# Shaping a nanobody against bacterial acylphosphatase

The target is a bacterial acylphosphatase, a small enzyme that hydrolyses acyl phosphates.

Target sequence: MQIKDNEGGQGGLLKALHIKVAGRVQGVWFRAGTQKAAQDLDLAGWVRNMPDGAVEIHIQGEKTSVDRLLSWCYHGSCGARVDKVDFNETEVDPLLKGFSIRY

The site takes in a helix (Asp67 to His75), a strand (Asp83 to Asn88), Gly79 between them, Arg24 and the first four residues of the chain.

Starting nanobody: QVQLVETGGGLVQAGGSLRLSCAASGNTSLIDSRGWYRQAPGKQRELVAAITGDSMILYADSVQGRFTISRDNAKNAVYLQMNSLTPEDTAVYFCNAVLLLRGPTRTLGFYWGQGTQVTVSS

A model of the two together, with the target as the first chain:
């Protein structure tokens, strides 16, 4: 039984999060890992390194997939050491397509 | 506050298997995710596998297909079955727990065990 089609309207199933991840998370492929995870989950948004050593993420899409990307951030890429994750719900940006790394 | 205890490490020949266990005690109702990490001599600690409360599972590429994470919620335990071990798997293995901490902002707390040594001889 494969199915599981999510036929609901966009408003009822869409979610956006702003996420800040602290720890040893720069220089360890964290942004590339985030992009791959987001692409695998069909999410839009972006990820960037912050001057304080953290990584900042905007992620949006179907609610369950957004929550799974947040859970991915608890652990990060193979070489990362995640010490803290802060997040808050934010507005969907309807102009975003795909998931990019920002510099 | 949560306490984590790893067991099951040891010495094994290449090609062999080990099963690690991690028992959690304390305020375990807040645990949102459990994971296994490892640290080889001279290297940084790295993710091996993780399992979330909704049963999403993550594996490092280097162990996918060889290692399996599982859990027993009644025992507050998580396990790592390690098959087809190679010397590159030699490391101290740590379990962790991620807790959703309550407060005015949503923040996650990270807790670690003391680690168990796994040594894979050729």
């Amino acid at each position: 039984m494969q199915i599981k089609d999510n036929e609901g309207g966009q408003g009822g199933l869409l979610k956006a999060l702003h996420i800040k991840v602290a720890g040893r998370v720069q220089g360890v492929w964290f942004r590339a890992g985030t992009q791959k995870a987001a692409q695998d989950l069909d999410l839009a948004g972006w990820v960037r390194n912050m001057p304080d050593g953290a990584v900042e993420i905007h992620i949006q899409g179907e609610k369950t997939s957004v929550d799974r990307l947040l859970s991915w951030c608890y652990h990060g890429s193979c070489g990362a050491r995640v010490d803290k994750v802060d997040f808050n719900e934010t507005e969907v940006d309807p102009l975003l397509k795909g998931f990019s790394i920002r510099y | 506050q949560v306490q984590l205890v790893e067991t099951g490490g040891g010495l094994v020949q290449a090609g062999g298997s080990l099963r690690l266990s991690c028992a959690a005690s304390g305020n375990t109702s807040l645990i949102d995710s459990r994971g296994w990490y490892r640290q080889a001599p001279g290297k940084q600690r790295e993710l091996v596998a993780a399992i979330t409360g909704d049963s999403m599972i993550l594996y490092a590429d280097s162990v996918q297909g060889r290692f399996t994470i599982s859990r027993d919620n009644a025992k507050n335990a998580v396990y790592l079955q390690m098959n087809s071990l190679t010397p590159e798997d030699t490391a101290v293995y740590f379990c962790n727990a991620v807790l959703l901490l309550r407060g005015p902002t949503r923040t996650l707390g990270f807790y670690w065990g003391q680690g168990t040594q796994v040594t894979v001889s050729s």

Residues are numbered sequentially along each chain, not by an antibody scheme. Every structure and binding outcome here comes from prediction, with nothing measured. Each variant is built on the best design so far, called the template. At first this is the starting nanobody, which has no reliable modelled position on the target.

## 1. Asp54Pro

What does Asp54Pro do in the binder's CDR2 loop? It is predicted to weaken binding. Proline removes a charge and restricts the backbone, but neither design docks convincingly, so contacts cannot explain the result.

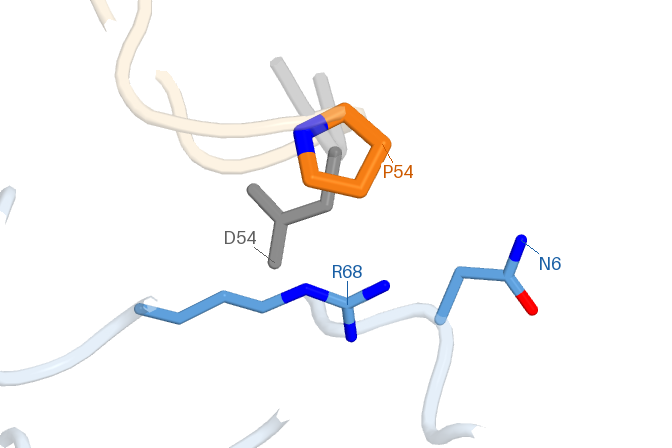
Asp54Pro, with the old binder laid onto the new pose, shows the old side chain in gray, the new in orange and target Asn6 and Arg68 in blue. The close-ups each come from a single predicted structure, whose polar contacts are dashed; the discussion ignores those that don't recur across predictions.

## 2. Asp54Lys, Arg106Asn and Phe110Pro

What if Asp54Lys in CDR2 comes with Arg106Asn and Phe110Pro in CDR3? Together they are predicted to weaken binding, and the template stays. The placement is still uncertain, and no single mutation can be blamed.

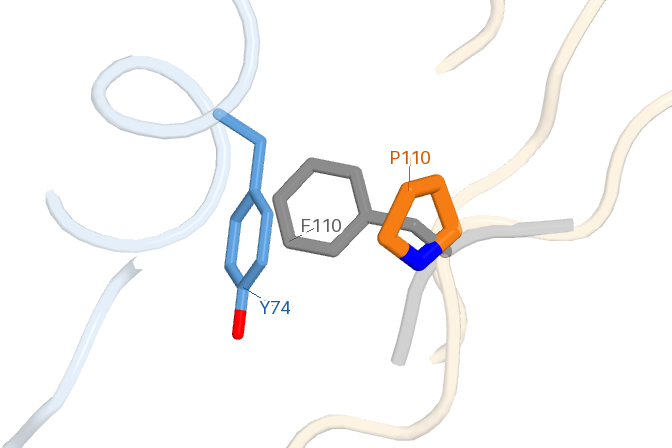
Phe110Pro appears with target Tyr74, the old binder overlaid on the new pose.

## 3. Pro104Arg, Gly109Leu and Phe110Pro

How does CDR3 respond to Pro104Arg, Gly109Leu and Phe110Pro? This variant is predicted to strengthen binding greatly and becomes the template.

A well-defined pose now emerges. Binder Leu109 lies against target Lys84 and binder Pro110 against target Tyr74, while binder Arg104 only grazes target Asn88. Leucine suits the hydrocarbon stem of lysine, and proline rings often sit well on aromatic faces, though this variant cannot apportion the credit.

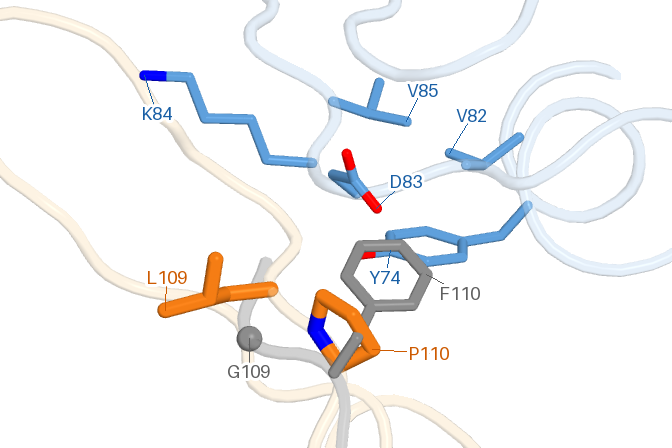
Phe110Pro and Gly109Leu are shown with target Tyr74 and Val82 to Val85.

## 4. Pro110Phe

What happens when Pro110Phe alone restores the original residue? Binding is predicted to weaken sharply, so proline stays. The defined pose, with its contact to target Tyr74, is lost. Proline therefore matters in this template, perhaps for its compact shape or its hold on the backbone, although it did not rescue variant 2.

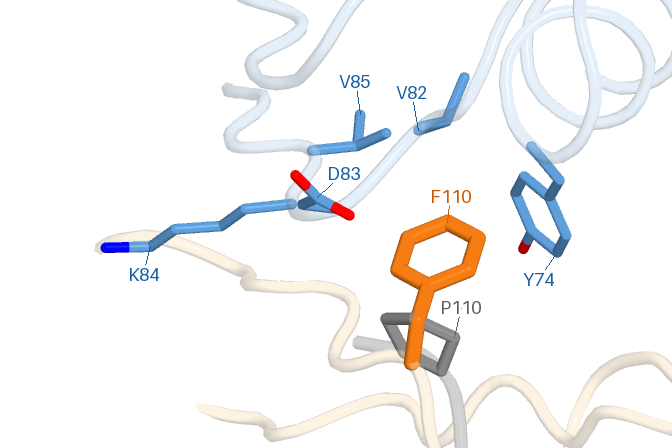
Pro110Phe is shown with target Tyr74 and Val82 to Val85.

## 5. Thr107Asp

How does Thr107Asp fare in CDR3? The prediction is much weaker binding, and the mutation is dropped. Binder Thr107 rests on target Lys84 and hydrogen-bonds to target Asp86, whereas the aspartate variant has no dependable pose. A likely reason is that a hydroxyl donor has become a negative charge facing another one.

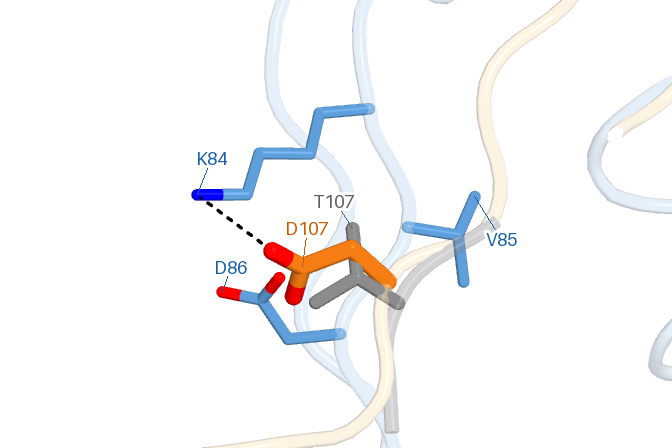
Thr107Asp appears beside target Lys84, Val85 and Asp86.

## 6. Met56Gln, Asn96Tyr and Arg106Phe

What comes of combining Met56Gln in CDR2 with Asn96Tyr and Arg106Phe in CDR3? The set is predicted to weaken binding greatly and is not kept.

Binder Gln56 loses most of the packing that methionine made on target Arg68. Binder Tyr96 turns a marginal contact with target His75 into packing and a hydrogen bond, while binder Phe106 retains the backbone bond and packing with target Phe87. Lost methionine packing or added bulk may be responsible, but neither is isolated.

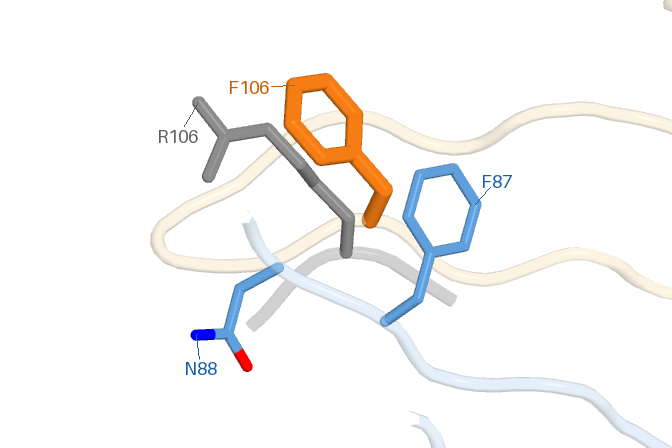
Arg106Phe is drawn with target Phe87 and Asn88.

## 7. Ala50Asp

What is the effect of Ala50Asp in CDR2? It is predicted to weaken binding, so alanine remains. Binder Ala50 sits against target His75, but aspartate merely brushes target Tyr74. Binder Ser33 and Tyr37 both lose their hydrogen bonds to His75, although binder Gln44 gains contact with target Cys78. A larger, charged side chain seems to disturb the fit around the histidine.

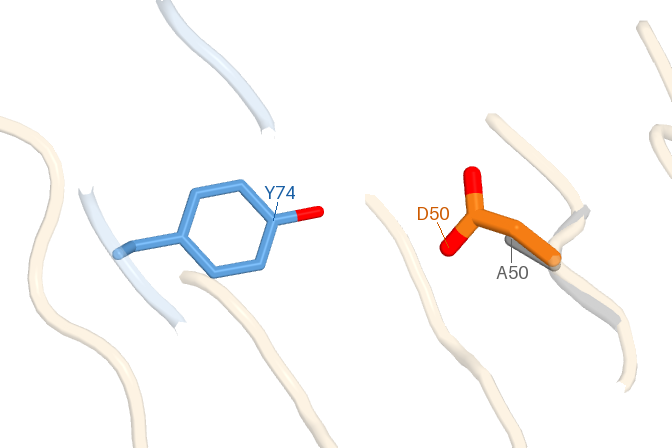
Ala50Asp is shown with target Tyr74, the old binder superimposed on the new pose.

## 8. Thr105Ile

Where does Thr105Ile in CDR3 lead? Predicted binding is about the same, and the template stands. Threonine touches target Asn88, while isoleucine leans on target Asp86, so one contact along the strand may simply substitute for another.

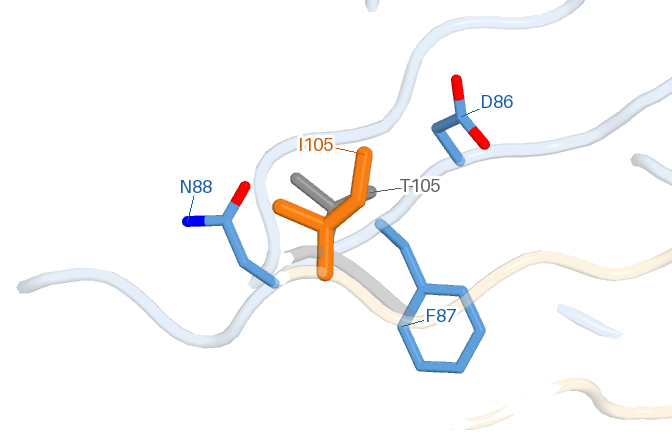
Thr105Ile appears with target Asp86, Phe87 and Asn88.

## 9. Arg106Asn

What does the CDR3 mutation Arg106Asn do by itself? It is predicted to strengthen binding and is carried forward.

Asparagine keeps the packing and backbone pairing with target Phe87, and its short amide side chain adds a hydrogen bond to that residue's backbone. The pose shifts, bringing binder Tyr37 against target His75 and binder Thr105 against target Asp86. The gain could reflect the new bond, the removal of a long charged side chain, or both. In variant 2, on another template and in other company, no such benefit was visible.

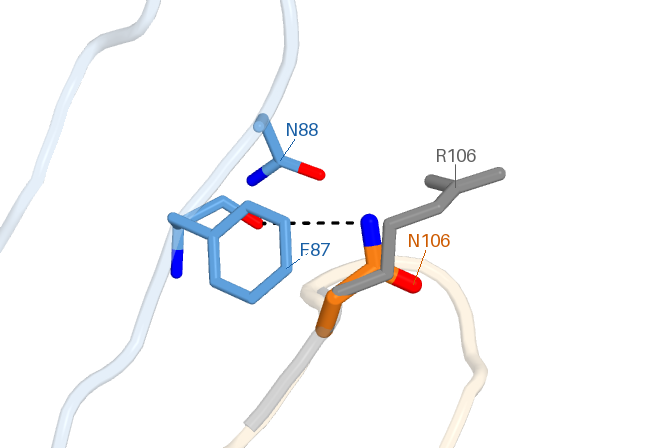
Arg106Asn is shown beside target Phe87 and Asn88.

## 10. Asp54Lys

How does the charge reversal Asp54Lys play out in CDR2? It leaves predicted binding essentially unchanged and is not adopted. Aspartate has no consistent partner, whereas lysine reaches target Asp67, and binder Leu58 now meets target His75. Extra contacts need not bring a net gain, even between opposite charges.

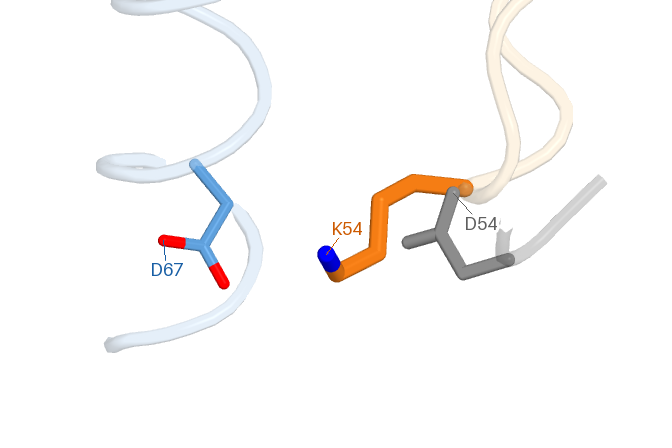
Asp54Lys is drawn with target Asp67.

## 11. Thr107Pro

What follows from Thr107Pro in CDR3? A large weakening of binding is predicted, and threonine is retained. The binder no longer settles reliably on the target. Proline cannot donate a hydrogen bond to target Asp86 as threonine can, and it may also distort the segment lying along target Lys84.

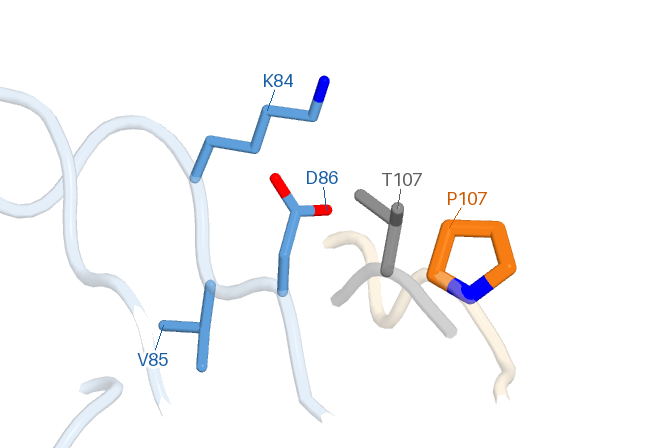
Thr107Pro appears with target Lys84, Val85 and Asp86.

## 12. Asn106Gly

What if Asn106Gly removes this CDR3 side chain? Binding is predicted to stay about level, and the template keeps asparagine.

Glycine preserves only the backbone pairing with target Phe87. Binder Thr105 loses its contacts with target Asp86 and Asn88, and binder Leu108 leaves Phe87. In exchange, binder Asp32 hydrogen-bonds to target Ser71 and binder Asp54 forms a salt bridge with target Arg68. These changes may offset each other, or shedding arginine may have been the main benefit in variant 9.

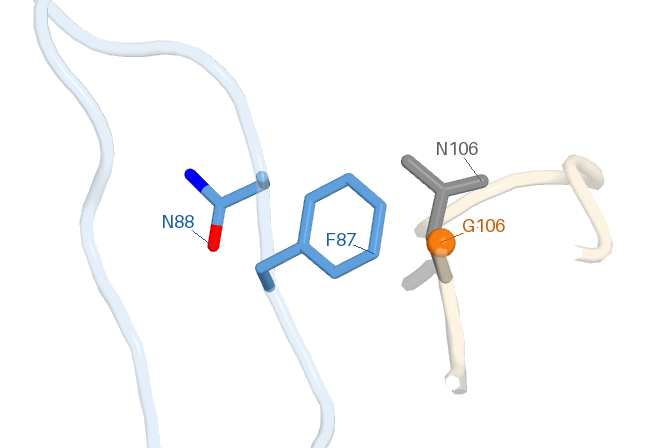
Asn106Gly is shown with target Phe87 and Asn88.

## 13. Thr52Asn, Asn96Val and Thr107Ile

How do Thr52Asn in CDR2 and Asn96Val and Thr107Ile in CDR3 act together? They are predicted to weaken binding severely, and none is kept.

Binder positions 52 and 96 stay at the fringe of target Ser71 and His75, respectively. Binder Ile107 still touches target Lys84 but lacks the hydrogen bond to target Asp86. That loss fits the other results at 107, though the accompanying mutations may contribute.

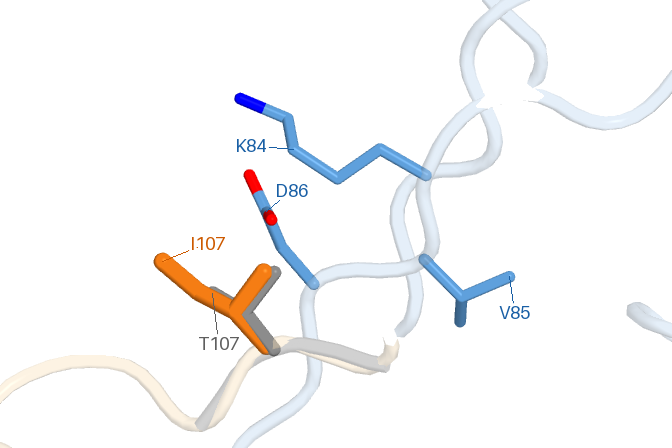
Thr107Ile is drawn beside target Lys84, Val85 and Asp86.

## 14. Pro110Arg

What does Pro110Arg bring to CDR3? Predicted binding weakens greatly, so the template is unchanged.

Proline nestles against target Tyr74 and Asp83. Arginine still touches Tyr74 and hydrogen-bonds to the backbone of target Tyr74 and Val82, but the pose moves. Binder Thr52 and Leu108 gain contacts with target Ser71 and Tyr74, respectively, while binder Tyr37 loses its packing on target His75. As with phenylalanine, the larger residue apparently cannot replace proline's compact rigidity.

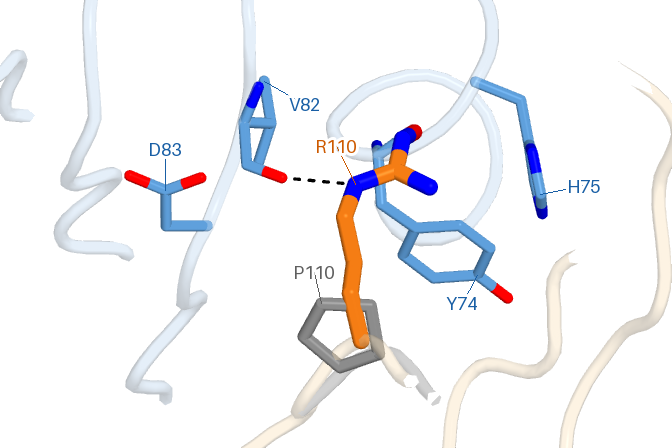
Pro110Arg appears with target Tyr74, His75, Val82 and Asp83.

## 15. Asp32Tyr

What happens with Asp32Tyr in CDR1? The mutation is predicted to strengthen binding and joins the template.

Aspartate makes no lasting contact, whereas tyrosine lies against target Ser71 and hydrogen-bonds to both its side chain and its backbone. The pose adjusts, and binder Leu58 meets target His75. Tyrosine's reach probably lets it bridge to the helix, offering a ring for packing and a hydroxyl for bonding.

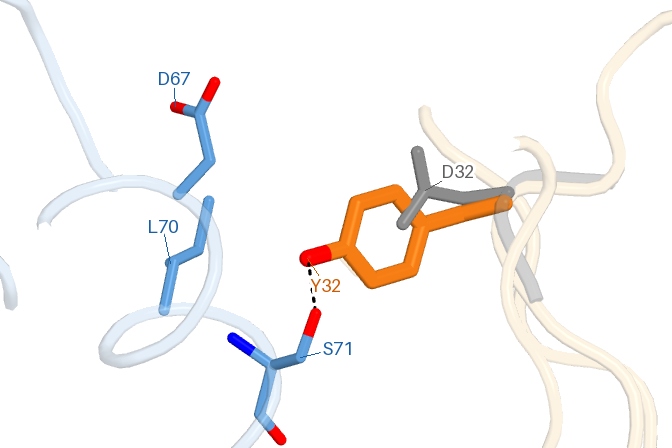
Asp32Tyr is shown with target Asp67, Leu70 and Ser71.

## 16. Thr105Ile

How does the CDR3 mutation Thr105Ile behave on this template? Little change in binding is predicted, and threonine stays. Isoleucine keeps the packing on target Asp86 but gives up a hydrogen bond to target Asn88, suggesting that this bond adds little.

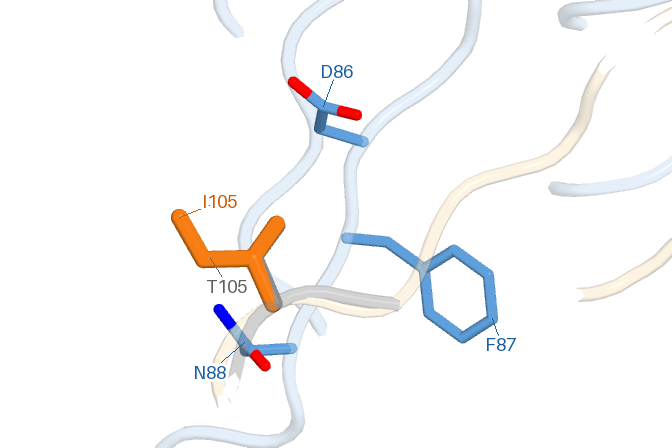
Thr105Ile is drawn with target Asp86, Phe87 and Asn88.

## The resulting design

Variant 15 is the best overall and is predicted to bind far more strongly than the starting nanobody, with a confidently modelled interface. It carries Asp32Tyr, Pro104Arg, Arg106Asn, Gly109Leu and Phe110Pro.

Final sequence: QVQLVETGGGLVQAGGSLRLSCAASGNTSLIYSRGWYRQAPGKQRELVAAITGDSMILYADSVQGRFTISRDNAKNAVYLQMNSLTPEDTAVYFCNAVLLLRGRTNTLLPYWGQGTQVTVSS

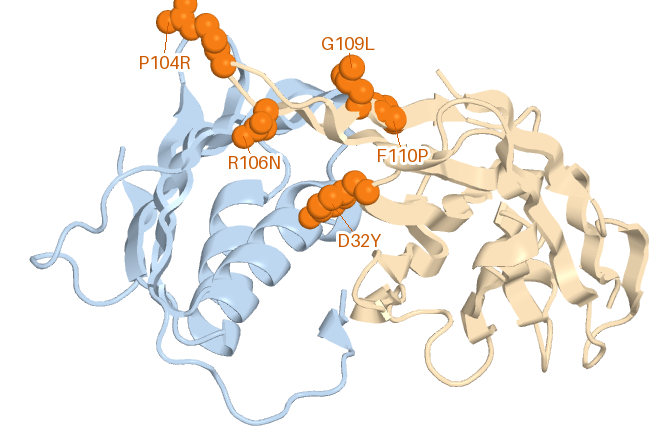
The whole complex shows the target in pale blue and the binder in pale orange, with side chains that differ from the start as orange spheres.

## What this target wants from a binder

The predictions favor a CDR3 that runs along the target's strand, pairing the backbones of binder residues 106 and 108 with target Phe87 and Val85. They prefer threonine at binder 107, bonded to target Asp86, and proline at 110, against target Tyr74. Binder Leu108 and Leu109 supply nonpolar packing, though neither is tested alone. A small residue, asparagine or glycine, suits binder 106, and 105 accepts threonine or isoleucine.

On the helix, they favor binder Tyr32 reaching target Ser71, and a small Ala50 beside target His75, which binder Ser33, Tyr37, Leu47 and Leu58 also surround. Binder Ile57 and Tyr59 add backbone pairing with target Lys4 and Gln2, whose contribution is untested.

The predictions argue against aspartate at binder 50 or 107, proline at 107, and bulky replacements for Pro110, even one that adds hydrogen bonds.